# Editing an antibody Fv against a transcobalamin-like domain

The target is a transcobalamin-like C-terminal domain-containing protein from Exiguobacterium.

Target sequence (residues written without a prefix): MKKWLFAASIVLLAGCAEAKEEQQTASCDAEVKVSVVDHVKDKTLFDKDVCLNKEDTALDALEDTTLDVVKTGKGEMAYVTAVDGIREKSAGAGSGWVFGVNGKPGEVGAGSYELKKGDRLEWRFEKDAMAYFE

Starting Fv (heavy chain H: and light chain L:, each numbered sequentially): VH: EVQLVESGGGLVQPGGSLRLSCAASEFNFSRYEKSWVRQAPGKGLEWVSVINKHGRTHYADSVKGRFTISRDSSKNTLYLQMNSLRAEDTAVYYCARGNEEGYSAYWGQGTLVTVSS VL: DIQMTQPPSPLFASVGDRVTITCRASQSIGFWVAWYQQKPGKAPKLLIYKASTLNSGVPSRFSGSGSETEFTLTISSLQPDDFATYYCQQTYIYPETFGQGTKVEIK

A model of the two together, with the target as the first chain:
Amino acid sequence: MKKWLFAASIVLLAGCAEAKEEQQTASCDAEVKVSVVDHVKDKTLFDKDVCLNKEDTALDALEDTTLDVVKTGKGEMAYVTAVDGIREKSAGAGSGWVFGVNGKPGEVGAGSYELKKGDRLEWRFEKDAMAYFE
Amino acid sequence: EVQLVESGGGLVQPGGSLRLSCAASEFNFSRYEKSWVRQAPGKGLEWVSVINKHGRTHYADSVKGRFTISRDSSKNTLYLQMNSLRAEDTAVYYCARGNEEGYSAYWGQGTLVTVSS
Amino acid sequence: DIQMTQPPSPLFASVGDRVTITCRASQSIGFWVAWYQQKPGKAPKLLIYKASTLNSGVPSRFSGSGSETEFTLTISSLQPDDFATYYCQQTYIYPETFGQGTKVEIK
């Protein structure tokens, strides 16, 4: 298990891409392993441990990555339509983004699925998103 | 009760800059989606910008590249830095905070920005 | 950007009237619409979100309906306090654009 703990580090980080990691020494309610994979092209976009706040969801974890995320709607019913420019239906009408936790498909929307310490979250772009739930 | 107070409005010349502030009365201000909405005198509402709890920002096309939304969680304050101001930026600027579902349920009373020679 | 179109203002009405205000989206947006009331010199007040969900503290004479491209705010029996301007807003995708507003005026 890789840990992304930036303990009370005084190390000054230059550049905008590094700024969001400066809060790693604050309260970490849940350390979660997060992977984001394009299964159509067999490409890993993100594979790191993420420190989440209590009650953070599968969607919150995705939005805490460095990846570009496009969604529609709000809150618990928000829906992810693209990650890093990889849009739903771009690999056929049934293609889209899905998520699973600890090897099981998400049974509620990503904005409703609360993560727990030690969870393994996987976001996947699938050619047949409905087949993922089978 | 959530209270939002905007400040920093005023008269500024075209091409000038201004920074608006929105002070919040609650500890958890950083956990909510926050936005700026403006209203030109006698006109309707115009969505300007948003920052979410993850720090992601979005802008209306009319202000993109000139305005910057930011926050200071330690001060429970939302900011709007406005550069290269134009006459059409003249408006009352409201800050708004989303409820738990992200809808703008809490509003300040607004601060007037006038861009005129 | 998604445009939200409201019918021309003003809309004239009398106390007790059933008032409907429509809002049309330039593309399908599901149910992702909010409605606001605004009185002169005041901040907007959220009335309805998710097309039909009444915000806390809003009188039950207000209701919302519609989906996809056509949405309606209804005031079942107009009260003196309801003379105001009403805005729809799409909340489907950023930027979260408003309609131009519909002012309800006394007949």

All structures and binding outcomes here are predictions from modelled complexes, not measurements.

## 1. H:Y103F and L:I93V

Combining H:Y103F with L:I93V sharply decreased predicted affinity. H:Y103 in CDR-H3 had packed against target K74, while L:I93 in CDR-L3 had only grazed V70, K71 and T72. The variant lost just a hydroxyl and a methyl group, yet could not be placed reliably on the target. The old contacts did not explain so large a drop.

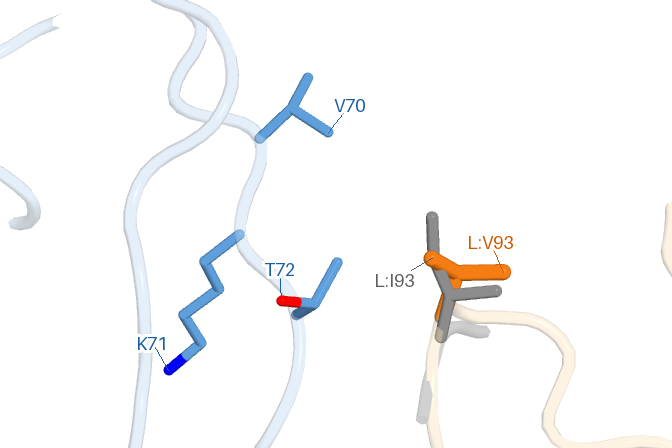
L:I93V near target V70, K71 and T72, with the old side chain gray, the new one orange and target residues blue. Dashes in these pictures mark polar contacts in a single prediction; the text follows the consensus of the predictions, so the two can differ.

## 2. H:E33D and H:N52F

With H:E33D and H:N52F, the modelled interaction became much weaker, and no dependable pose emerged. H:E33 in CDR-H1 had formed a salt bridge with K74, and the shorter aspartate may have fallen short of it. Alternatively, phenylalanine may have crowded E63, which H:N52 in CDR-H2 had only brushed.

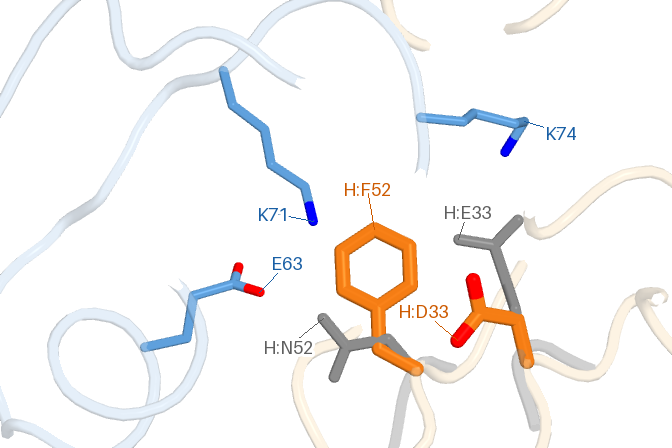
H:N52F and H:E33D laid onto the parent's pose, with target E63, K71 and K74.

## 3. L:Y92D and L:I93D

The CDR-L3 edits L:Y92D and L:I93D lowered predicted affinity greatly. L:Y92 had rested on T72 and made a backbone-to-backbone hydrogen bond with G73. The variant's placement was uncertain, but adjacent aspartates would offer little packing surface and be costly to strip of water.

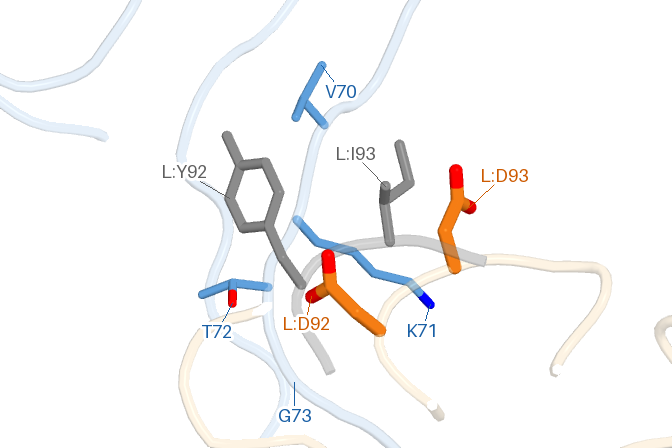
L:Y92D and L:I93D beside target V70, K71, T72 and G73.

## 4. H:Y103F and L:I93T

Pairing H:Y103F with L:I93T made the modelled interaction far weaker, with no reliable pose. Threonine put a smaller, polar group at a marginal contact with V70 to T72. Variant 1 shared H:Y103F, but both variants also changed L:I93, so neither position could be singled out.

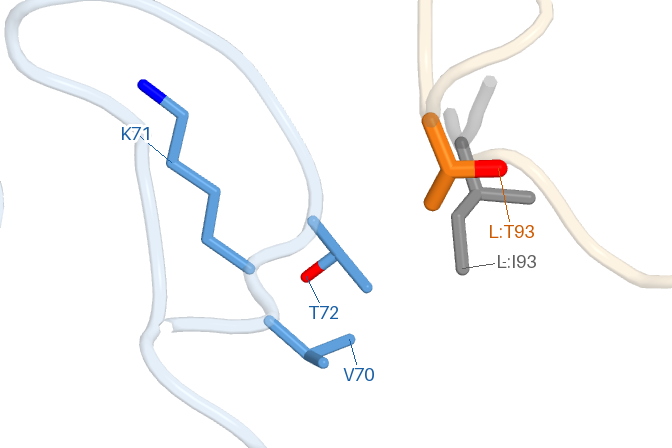
L:I93T beside target V70, K71 and T72.

## 5. L:T91V and L:E96D

After L:T91V and L:E96D, predicted affinity fell steeply. Both CDR-L3 residues had engaged K74, L:T91 by packing and L:E96 through a salt bridge. No convincing complex was obtained. Shortening the acid or removing a hydroxyl near the lysine may have disturbed a close fit.

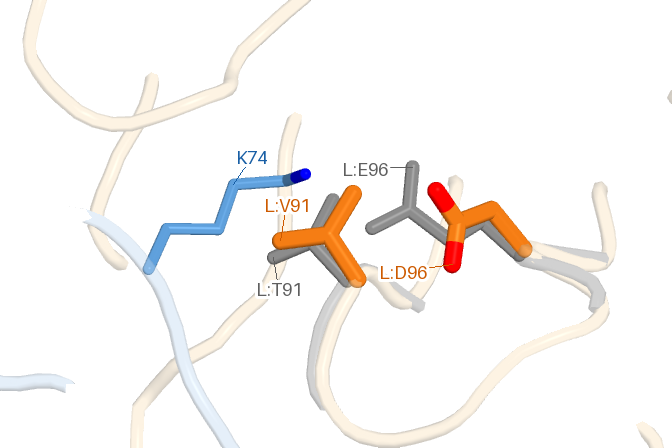
L:T91V and L:E96D laid onto the parent's pose around target K74.

## 6. H:G102S and L:Y92K

H:G102S with L:Y92K gave a much weaker modelled interaction and an unresolved binding mode. The backbone of H:G102 had hydrogen-bonded to K74, and serine could have restricted that part of CDR-H3. Lysine, meanwhile, replaced the ring lying on T72 with a flexible, charged chain.

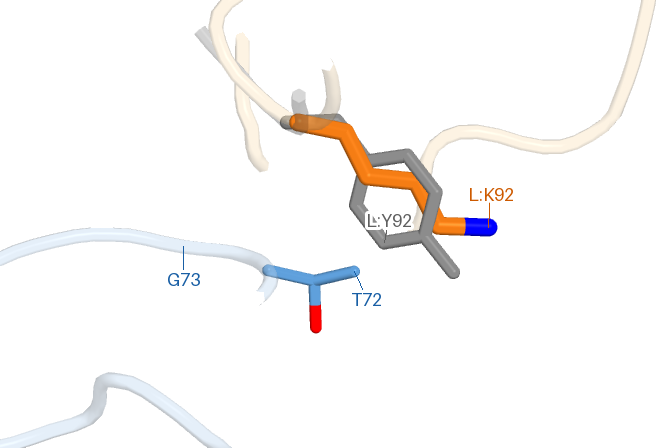
L:Y92K laid onto the parent's pose beside target T72 and G73.

## 7. H:G102T and L:T91L

Introducing H:G102T and L:T91L decreased predicted affinity drastically. Both edits added bulk at residues that had contacted K74, so crowding was a plausible cause, though no trustworthy pose confirmed it. The starting design was still the parent sequence.

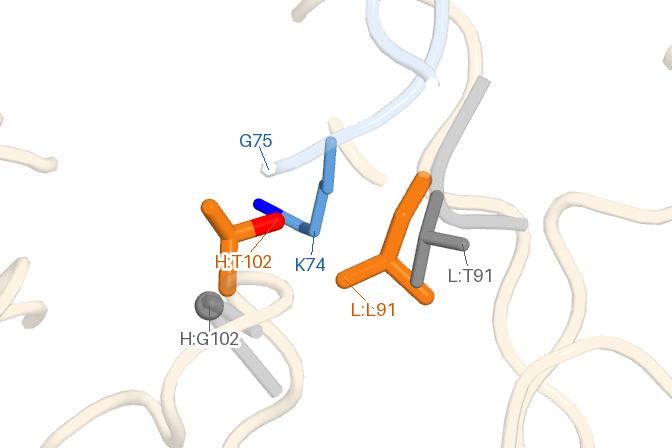
L:T91L and H:G102T laid onto the parent's pose near target K74 and G75.

## 8. H:H54K and H:E101D

The edits H:H54K and H:E101D weakened the modelled interaction. H:H54 in CDR-H2 had hydrogen-bonded to the helical D60 and D64 and packed on D60 and E63. Lysine instead formed salt bridges with D56 and D64, and the pose shifted. Position H:101 went from grazing K74 and G75 to grazing K74 alone. The new charge pairs perhaps failed to repay the lost packing. Neither edit was kept.

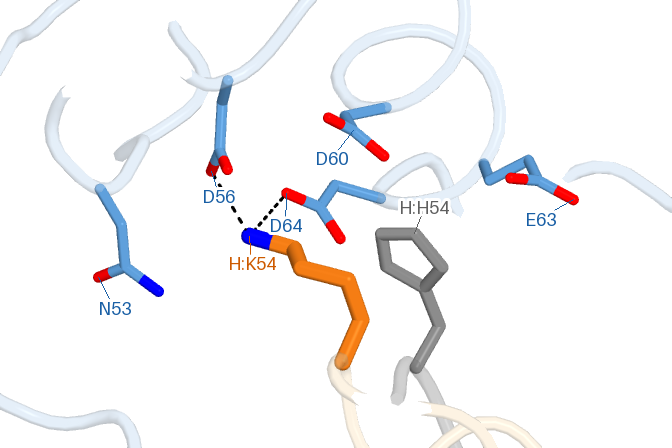
H:H54K among target N53, D56, D60, E63 and D64.

## 9. H:H58N and L:W32F

With H:H58N and L:W32F, predicted affinity increased greatly. L:W32 in CDR-L1 had packed on G73, K74 and M77, and phenylalanine retained G73 and M77. Position H:58 in CDR-H2 made no stable target contact before or after. The smaller ring may have fitted this target loop more comfortably, but an indirect effect of H:H58N could not be excluded. This variant became the parent sequence.

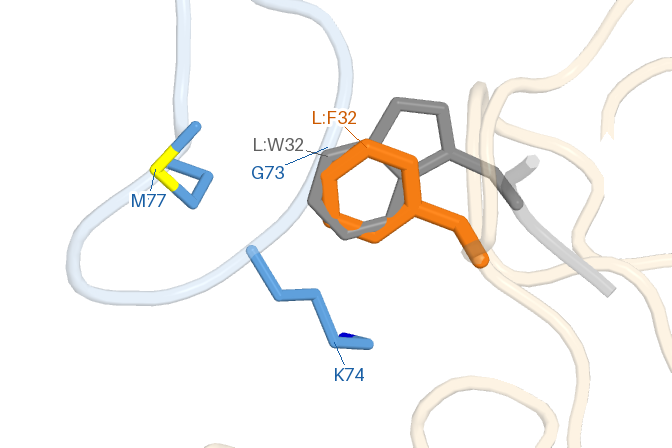
L:W32F against target G73, K74 and M77.

## 10. L:F31I and L:Y94P

Adding L:F31I and L:Y94P made the modelled interaction stronger. Isoleucine preserved the CDR-L1 packing on M77, suggesting that the methionine did not need an aromatic partner. Proline gave up the faint contact of L:Y94 with K74 but may have stiffened CDR-L3. The contacts alone did not account for the gain. Both edits joined the parent sequence.

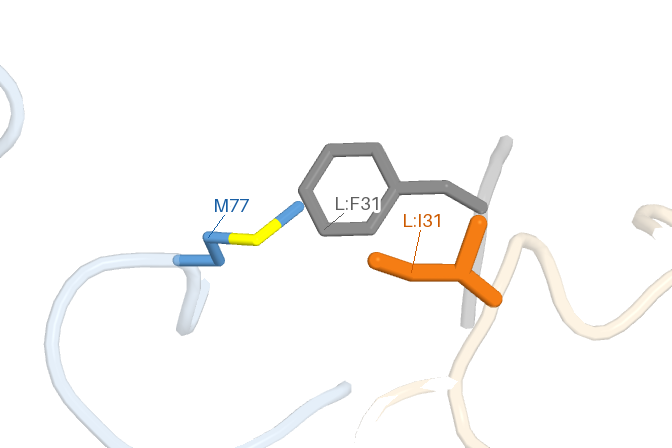
L:F31I against target M77.

## 11. H:G102R and L:F32I

H:G102R together with L:F32I caused a large decrease in predicted affinity, leaving no credible pose. In this parent, H:G102 only skimmed K74, and arginine would bring bulk and a like charge near that lysine. Isoleucine also removed the flat ring that had covered G73 and M77.

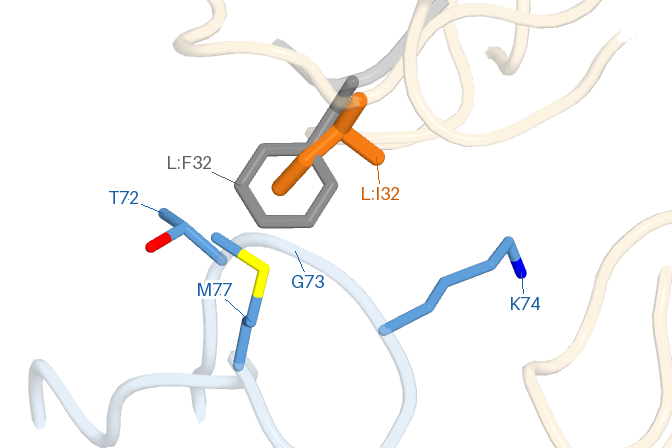
L:F32I laid onto the parent's pose with target T72, G73, K74 and M77.

## 12. H:I51L and H:Y103F

H:I51L and H:Y103F left predicted affinity about the same. Position H:51 in CDR-H2 had no steady contact in either form. H:F103 lost the tyrosine's packing on K74, but the pose shifted and L:F32 packed there, possibly compensating. Thus H:Y103F, also present in variants 1 and 4, was tolerable in this setting. The parent sequence was retained.

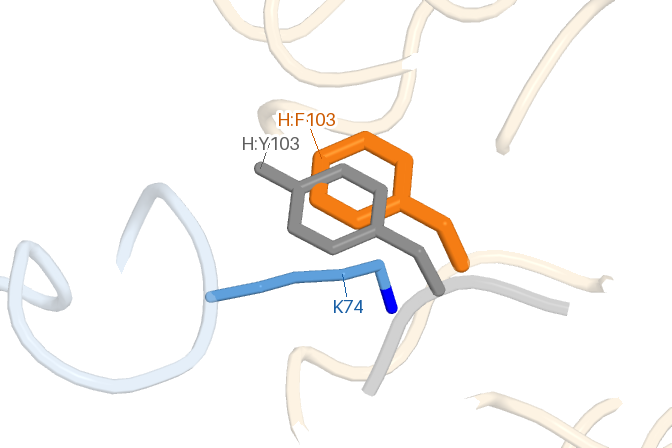
H:Y103F near target K74.

## 13. H:Y103N and L:F32H

The modelled interaction was essentially unchanged by H:Y103N and L:F32H. Histidine packed on G73 and M77 as phenylalanine had, suggesting that ring shape mattered more than hydrophobicity. Asparagine lost the K74 contact, while H:E101 gained a hydrogen bond to the backbone of E76. Neither edit was carried forward.

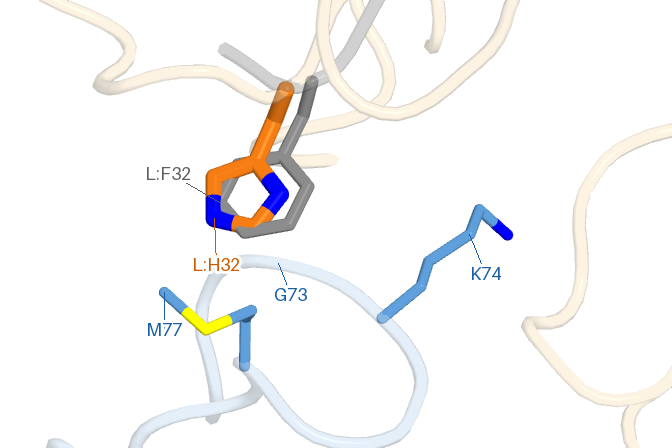
L:F32H beside target G73, K74 and M77.

## 14. H:N52S and L:Y92L

With H:N52S and L:Y92L, predicted affinity decreased. In this parent H:N52 hydrogen-bonded to E63, a contact that the shorter serine lost. The pose shifted, and H:K53 lost its salt bridge with D56. Leucine kept both the T72 packing and the G73 backbone bond, which pointed to the heavy-chain edit without isolating it.

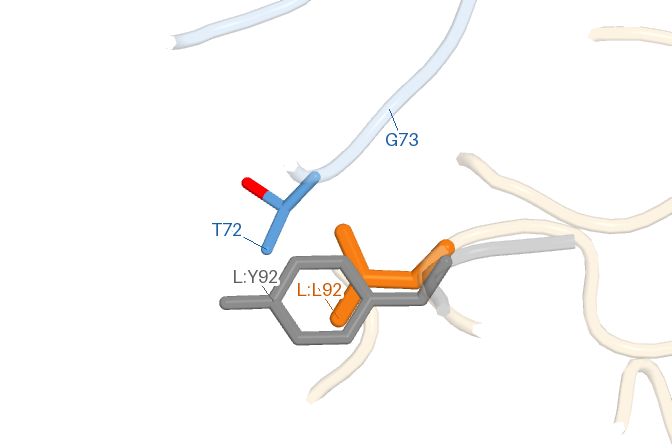
L:Y92L beside target T72 and G73.

## 15. H:N52K and L:F32M

Combining H:N52K and L:F32M weakened the modelled interaction severely, and the binder's position became uncertain. Although opposite in charge to E63, lysine may have been too long to replace the asparagine's hydrogen bond. As in variant 11, the ring over G73 and M77 was also gone.

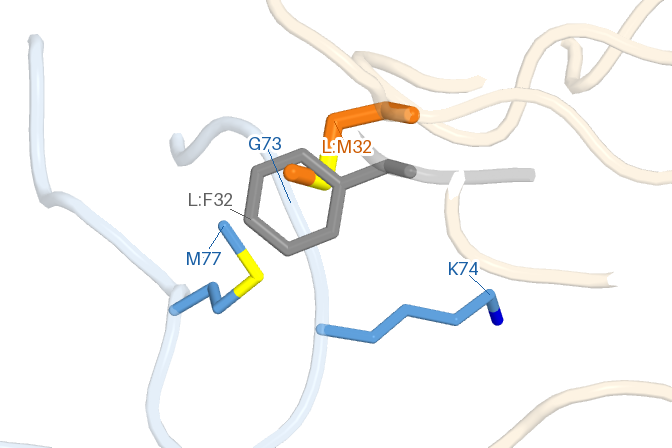
L:F32M laid onto the parent's pose near target G73, K74 and M77.

## 16. H:H54K and H:Y103E

H:H54K with H:Y103E held predicted affinity roughly level. Lysine traded the histidine's hydrogen bonds for salt bridges with D56 and D64. Unlike in variant 8, it also packed on D60, E63 and D64, which may explain the milder outcome. H:E103 hardly reached K74 despite its opposite charge, and L:F32 packed on that lysine in a shifted pose. The edits were not adopted.

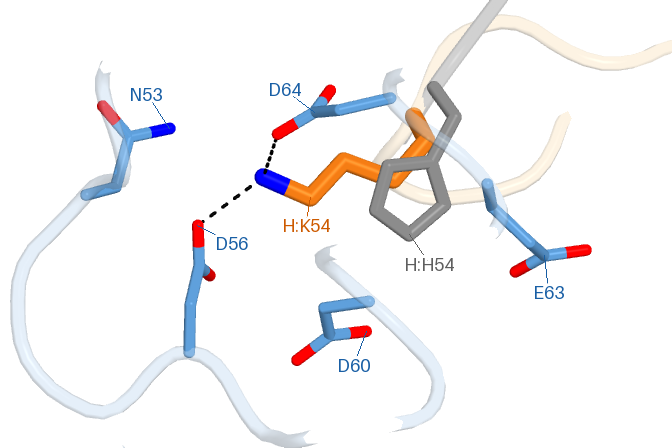
H:H54K with target N53, D56, D60, E63 and D64.

## What the predictions favor

The best design was variant 10, carrying H:H58N, L:F31I, L:W32F and L:Y94P. Its predicted affinity was far higher than at the start, and its interface was modelled with confidence.

Final sequence: VH: EVQLVESGGGLVQPGGSLRLSCAASEFNFSRYEKSWVRQAPGKGLEWVSVINKHGRTNYADSVKGRFTISRDSSKNTLYLQMNSLRAEDTAVYYCARGNEEGYSAYWGQGTLVTVSS VL: DIQMTQPPSPLFASVGDRVTITCRASQSIGIFVAWYQQKPGKAPKLLIYKASTLNSGVPSRFSGSGSETEFTLTISSLQPDDFATYYCQQTYIPPETFGQGTKVEIK

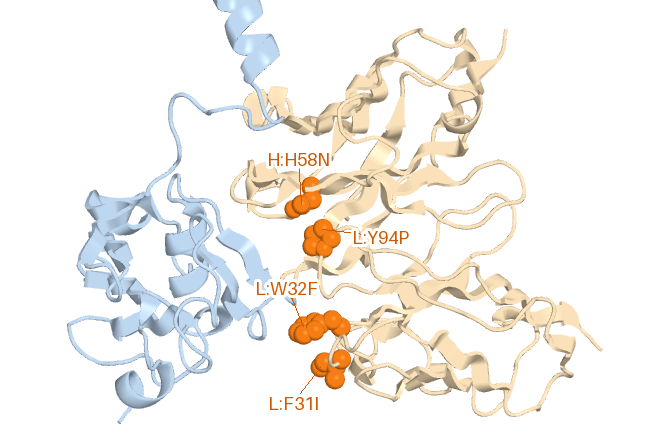
The whole final complex, with the target pale blue, the binder pale orange and side chains that differ from the start as orange spheres.

Since edits always came in pairs, these preferences are inferences. At target K74, the predictions favor full-length glutamates at H:33 and L:96, threonine at L:91 and glycine at H:102. H:Y103 also packed there but was replaceable in the improved parent.

Along the same target loop, they favor a single flat ring at L:32 over G73 and M77, and a hydrophobic residue such as isoleucine at L:31. Position L:92 suited an uncharged side chain that packed on T72 while its backbone bonded to G73.

On the acidic helix and its flanks, they favor hydrogen-bond donors and well-placed positive charges. H:N52 bonded to E63, H:K53 paired with D56 and D60, and H:H54 bonded to D60 and D64. H:R56, never edited, held the backbone of E63, T65 and L67 and packed on E63 and V69.

The predictions argue against shortening the acids around K74, enlarging H:102 or L:91, charging L:92, replacing H:N52 or removing the ring at L:32. No variant that added a charge improved predicted affinity.